# Side-chain replacements in a minibinder for a Bacillota cell surface protein

The target was a cell surface protein from Bacillota, or possibly one domain of it.

Target sequence: MDWKGSTSYQTQFNSAVSTWNNYKSGVIRKDAWNTINDVTISDYNEVSSTAGVTSSAGTIKFNTYQMDNFTSAQKRNVCTHELGHALGLAHNAKGDVMYAYVSSVTSLSANDKASYDASYKRY

Starting binder sequence: MQAPTEDEMVRALRAAFPELASEETERRFRRALRRYGNRASVYERLTGPPGAFDLRLFLDEND

Modelled complex:
Amino acid sequence: MDWKGSTSYQTQFNSAVSTWNNYKSGVIRKDAWNTINDVTISDYNEVSSTAGVTSSAGTIKFNTYQMDNFTSAQKRNVCTHELGHALGLAHNAKGDVMYAYVSSVTSLSANDKASYDASYKRY
Amino acid sequence: MQAPTEDEMVRALRAAFPELASEETERRFRRALRRYGNRASVYERLTGPPGAFDLRLFLDEND
């Protein structure tokens, strides 16, 4: 999966990329001029409870209205979670990166790893 | 991904502090949440182990 674009949360996004790549090496990389990107990241501002959205159209968007209130760990949690959606993972339980609500979790749980293994096989 | 809504926060408050749940306490809590800004941090403690969230301190600091 290749990515391009930018976000105000670039440090946390880069850490999130590393988190997934440490489990399955080389899967997520920054887009180059000679490749077709799979996802484009950007920010938006909306007065709502949404922190981040991944679409099937190949976008990841971060809501600055929510994200600017978060700790660094929570920002990493949102970035890691949205990348998980882009990798084909669905929501899971509390304590997982793929939990539906923002938390301070920044490491892949056993459930997150199992969901990624299943998604990766389907590739 | 979502931050919890104020309604979800109040439901969690009622579950964690059933003997303190009142319209007045809930009003104070909503005001304190708006002033605090990071509902997700509060939710993580409120739905965590007993004693992880100090309601009185939170209200005193933010309301």

All structures and changes in binding described here were predictions, not measurements.

## The loop before helix 3 and the side of helix 1

The first mutant changed N to F at position 38, in the loop before the binder's helix 3, and predicted affinity was lower. N38 had hydrogen-bonded to the target's Q74 and the backbone of its N69. The mutant could not be placed reliably on the target, plausibly because a phenyl ring can make neither bond.

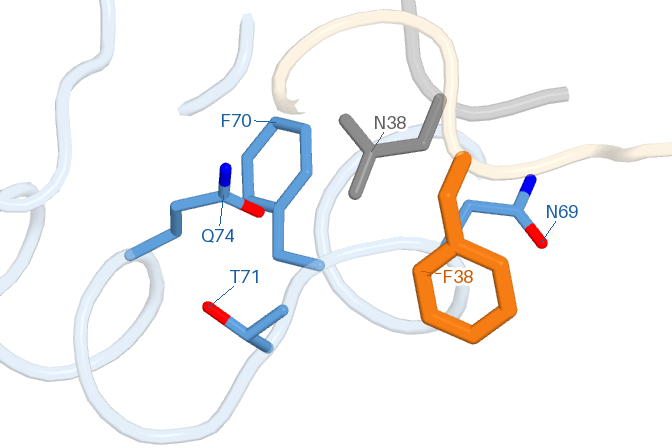
N to F at position 38 near target N69, F70, T71 and Q74, with the old side chain gray, the new one orange and target residues blue. In every panel, a dashed line is a polar contact in that particular model; the discussion ignores those that don't recur across predictions.

Replacing E with Q at position 8, in helix 1, was predicted to diminish binding. Like glutamate, glutamine packed against the target's Y101 and hydrogen-bonded to it, but the binder's P4 lost its packing on that ring. Removing the charge may have subtly shifted the arrangement around Y101.

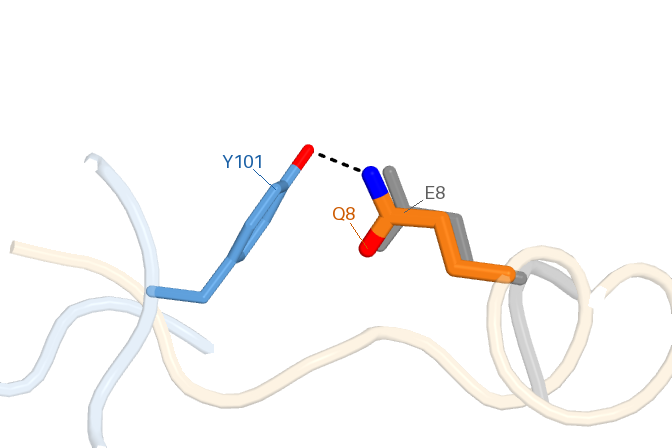
E to Q at position 8, beside target Y101.

## The N-terminal loop and helix 3

One mutant combined M to K at position 1, A to E at 3, A to E at 40 and S to Q at 41. The modelled interface deteriorated sharply, leaving no dependable pose. In the starting design, the binder's N-terminal loop had made backbone hydrogen bonds through M1 to target A51, G52 and E82, and through A3 to target S49. On helix 3, A40 had rested against target V102 and S41 had bonded to Q74. Larger or charged side chains may have fitted poorly, but no single replacement could be blamed.

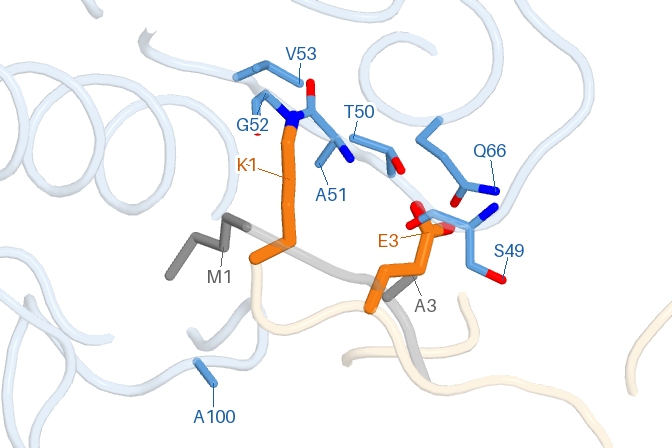
M to K at position 1 and A to E at 3, laid onto the earlier pose near target S49, A51, G52 and Q66.

With A to K at position 3, P to R at 4, E to R at 44 and T to L at 47, predicted affinity was far lower. On helix 3, E44 had hydrogen-bonded to the side chain and backbone of target S104, and T47 to target K94. The mutant had no trustworthy placement. Arginine is poorly suited to accepting hydrogen bonds and leucine lacks a hydroxyl, though losing the proline that packed on target Y101 could also have mattered.

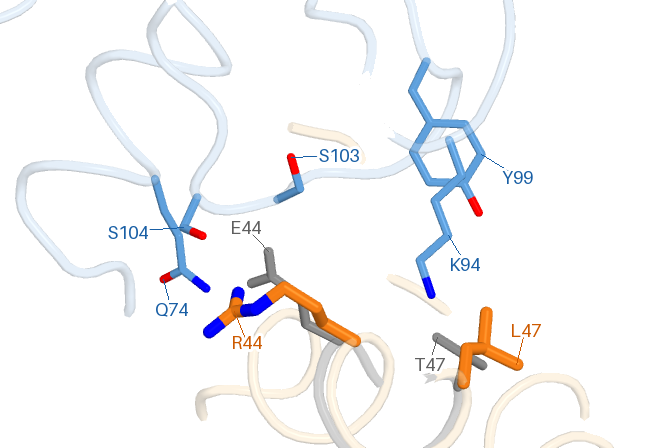
E to R at position 44 and T to L at 47, laid onto the earlier pose near target K94, S103 and S104.

Pairing M to Q at position 1 with N to Y at 38 was predicted to diminish binding greatly. Methionine had packed among target N77, V78, H81, Y101 and V102, while asparagine had supplied the bonds to N69 and Q74. With the mutant's position uncertain, this pair alone could not show which change was responsible.

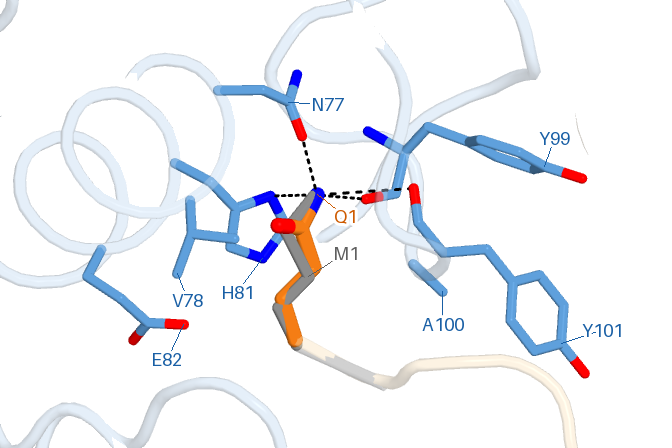
M to Q at position 1, among target N77, H81, Y99 and Y101.

The next mutant carried M to R at position 1, N to T at 38, R to Q at 39 and G to D at 48. Its modelled interface deteriorated severely, and no clear binding arrangement emerged. Besides altering positions 1 and 38, it removed the helix 3 arginine that had bonded to target S49 and added charge to a loop that only grazed target K94. These effects could not be separated.

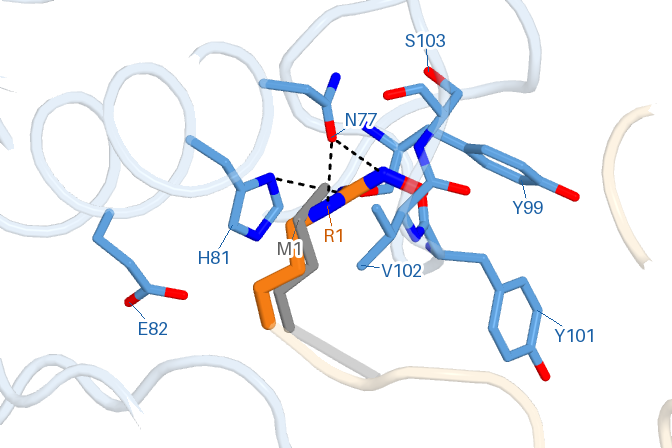
M to R at position 1, near target N77, H81, E82 and Y101.

Changing only N to I at position 38 made predicted affinity much lower, again without a reliable pose. Isoleucine is far closer to asparagine in size than phenylalanine is, so bulk alone seemed an unlikely explanation. Both replacements lacked the amide that had bonded to target N69 and Q74.

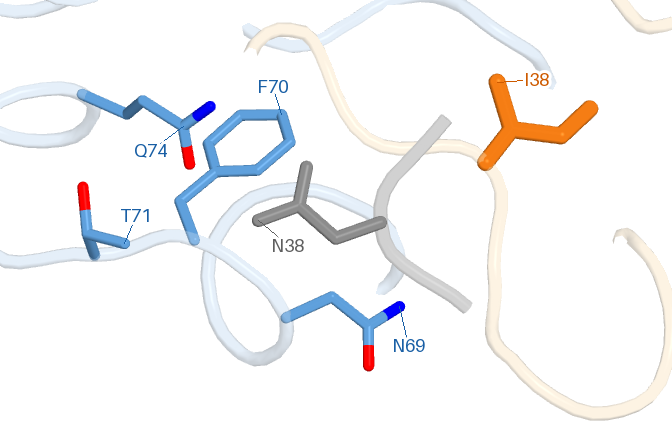
N to I at position 38, laid onto the earlier pose near target N69, F70 and Q74.

When A to Q at position 3 accompanied R to I at 39, the modelled interface deteriorated. The binder's Q3 kept the backbone bond to target S49, bonded to Q66 and packed on Q66 and F70. Its I39 made no lasting contact, although its Q2 picked up a bond to S49. Farther away, the backbone of binder T47 lost its bond to target K94. Gaining contacts in one place did not guarantee a better interface overall.

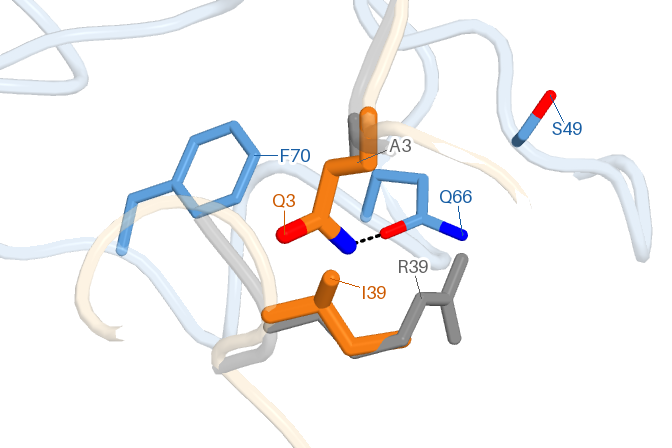
A to Q at position 3 and R to I at 39, with target S49, Q66 and F70.

A mutant with A to Q at position 3, R to S at 39, A to I at 40 and T to E at 47 had far lower predicted affinity and could not be docked convincingly. Q3 had been compatible with a defined pose in the previous mutant, so suspicion fell on the helix 3 changes. Isoleucine might have crowded target V102 where alanine had fitted, but this was not tested alone.

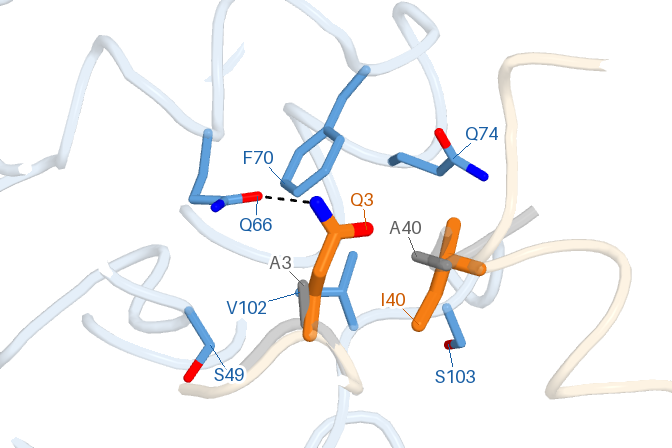
A to Q at position 3 and A to I at 40, with target S49, Q66, F70 and V102.

## The pocket around position 1

Replacing M with I at position 1 and T with R at 5 left predicted affinity about the same. Isoleucine preserved the backbone bonds and the packing on target V78, H81, Y101 and V102, losing that on N77. Loop position 5 only brushed target S49 with either side chain. The pocket apparently did not require methionine, and the starting design remained the running best.

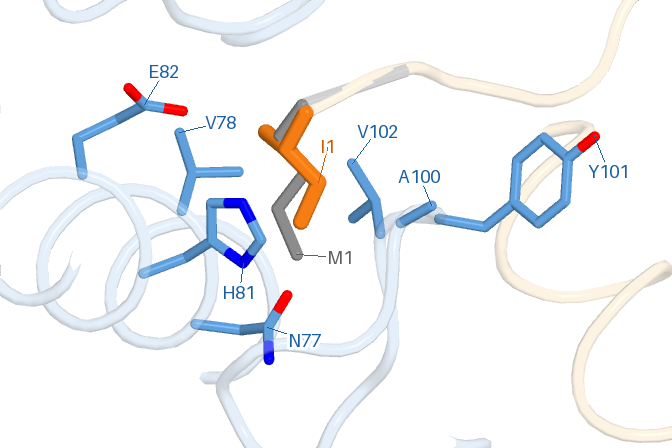
M to I at position 1, among target V78, H81, Y101 and V102.

On its own, M to Q at position 1 was predicted to boost binding. Glutamine retained the backbone bonds and the packing on target H81, Y101 and V102. It added hydrogen bonds to N77, H81 and the backbone of Y99 and Y101. An amide of about methionine's length probably satisfied polar groups that the nonpolar side chains had left unused. This also pointed to tyrosine at position 38 as the liability in the earlier pair. The mutant became the running best, and Q1 was carried forward.

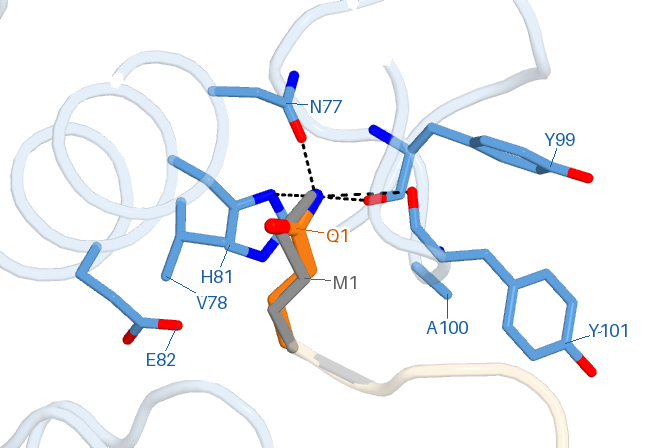
M to Q at position 1, surrounded by target N77, H81, E82, Y99 and Y101.

## Helix 3 and the loops facing the target

The replacement of E with F at position 44 made the modelled interface deteriorate drastically, and no credible pose remained. Glutamate had packed on target S103 and S104 and hydrogen-bonded to S104. This polar target loop probably favored a hydrogen-bond acceptor such as a carboxylate, which an aromatic ring could not replace.

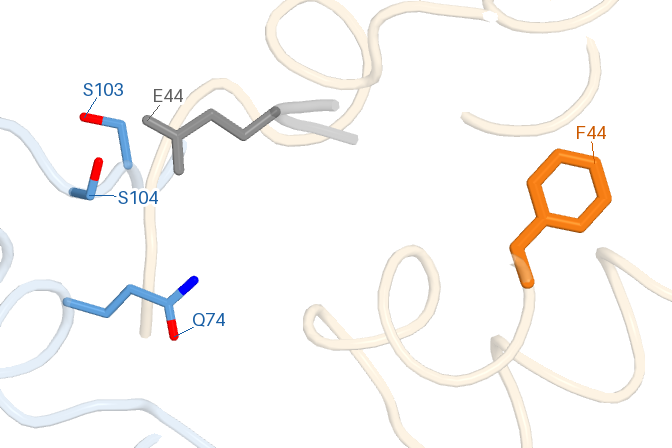
E to F at position 44, laid onto the earlier pose near target Q74, S103 and S104.

Together, A to R at position 40 and E to Q at 44 were predicted to diminish binding greatly. The mutant found no convincing position on the target. Glutamine kept glutamate's shape but gave up its charge beside target S104, while arginine brought a long, charged chain to the small contact with target V102. Either could have been responsible.

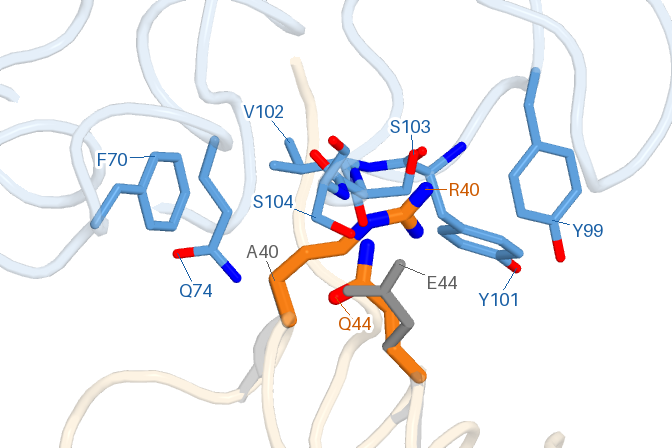
A to R at position 40 and E to Q at 44, laid onto the earlier pose near target V102, S103 and S104.

Predicted affinity was also far lower with A to V at position 3, E to S at 8, G to D at 37 and E to R at 44. This mutant, whose placement was unreliable, removed the glutamates that had bonded to target Y101 and S104. It also enlarged small loop residues beside target S49 and N69. The result fitted a need for E44 without isolating it.

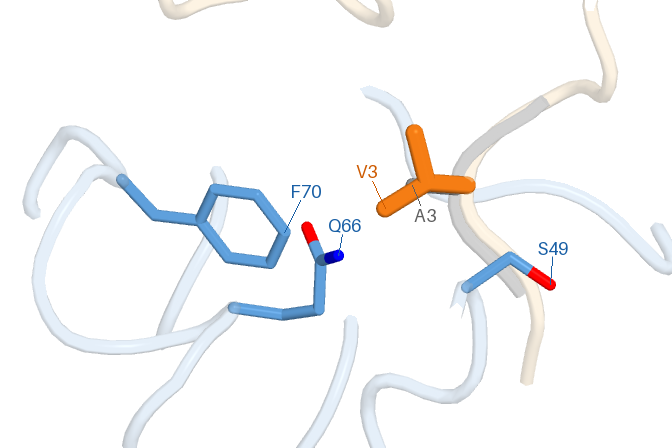
A to V at position 3, near target S49, Q66 and F70.

With just N to T at position 38, the modelled interface deteriorated steeply and the pose became uncertain. Threonine is polar, but its short, branched side chain probably could not bridge target N69 and Q74. The site seemed to need asparagine's particular geometry as well as its polarity.

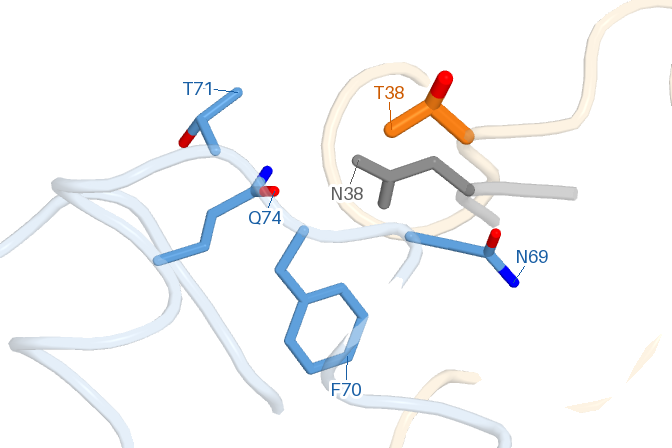
N to T at position 38, near target N69, F70, T71 and Q74.

Changing A to P at position 3 gave lower predicted affinity. Proline packed on target Q66, but it has no backbone NH, and the backbone bond to target S49 disappeared. Binder Q2 gained packing on S49 while losing its bonds to target T50 and A100, and binder Y43 came away from target Y101. The ring probably distorted the N-terminal loop's backbone pairing.

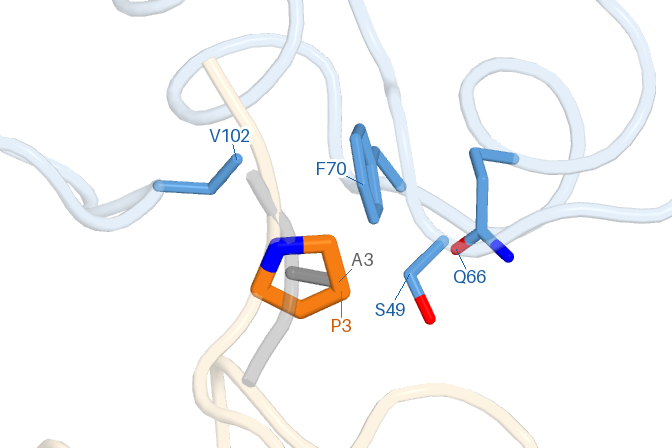
A to P at position 3, with target S49, Q66, F70 and V102.

A mutant combining Q to R at position 2 with G to P at 37 improved the modelled interface. Arginine kept the backbone bonds to target A100 and V102, exchanging contact with T50 for packing on S49. Proline packed against target N69, which glycine had hardly reached, and may have stiffened the loop carrying binder N38. The backbone bond from binder T47 to target K94 was lost. Neither replacement could be credited separately, and both entered the running best.

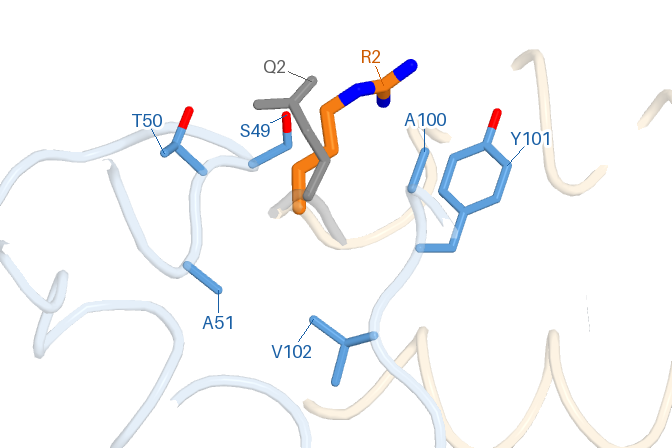
Q to R at position 2, near target S49, T50, A100 and V102.

Predicted affinity was higher for a mutant with R to L at position 39, Y to F at 43, R to E at 56 and E to A at 61. On helix 3, F43 packed on target Y101 as tyrosine had, suggesting that the hydroxyl was dispensable. R39 had no steady target contact in the running best, and neither did its replacement. Positions 56 and 61, in helix 4, likewise made none before or after. These contacts did not explain the gain, and all four replacements were kept.

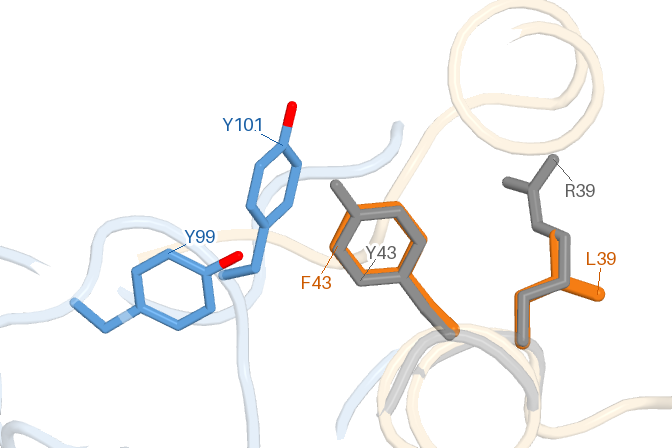
Y to F at position 43 and R to L at 39, with target Y99 and Y101.

## What the target wants from a binder

That last mutant was the best design overall, with a confidently modelled interface and far higher predicted affinity than the start. It carried Q1, R2, P37, L39, F43, E56 and A61.

Final binder sequence: QRAPTEDEMVRALRAAFPELASEETERRFRRALRRYPNLASVFERLTGPPGAFDLELFLDAND

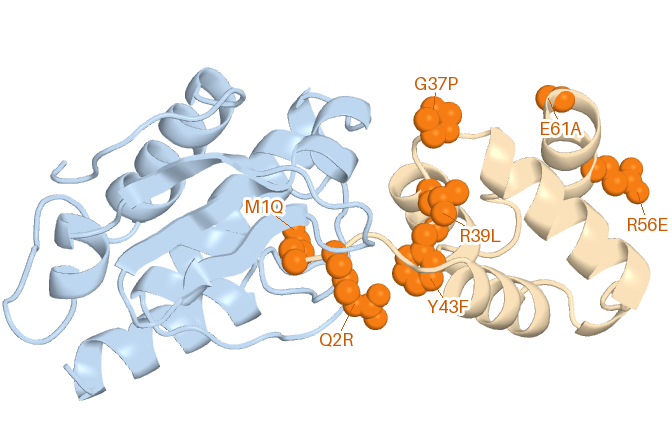
The whole final complex, with the target pale blue, the binder pale orange and side chains that differ from the start as orange spheres.

The predictions favored an N-terminal loop whose first three residues paired with the target's backbone, with glutamine at position 1 hydrogen-bonding in the pocket around target N77 and H81. They favored surrounding target Y101 with binder R2, P4, E8 and an aromatic ring at position 43. They also favored asparagine at 38 for target N69 and Q74, and glutamate at 44 for target S104.

The evidence was weaker for R2 and P37, which helped as a pair, and for A40, S41 and T47, which met target V102, Q74 and K94 but were only replaced in combinations. The predictions argued against proline at position 3, glutamine at 8, phenylalanine at 44 and every tested replacement of N38.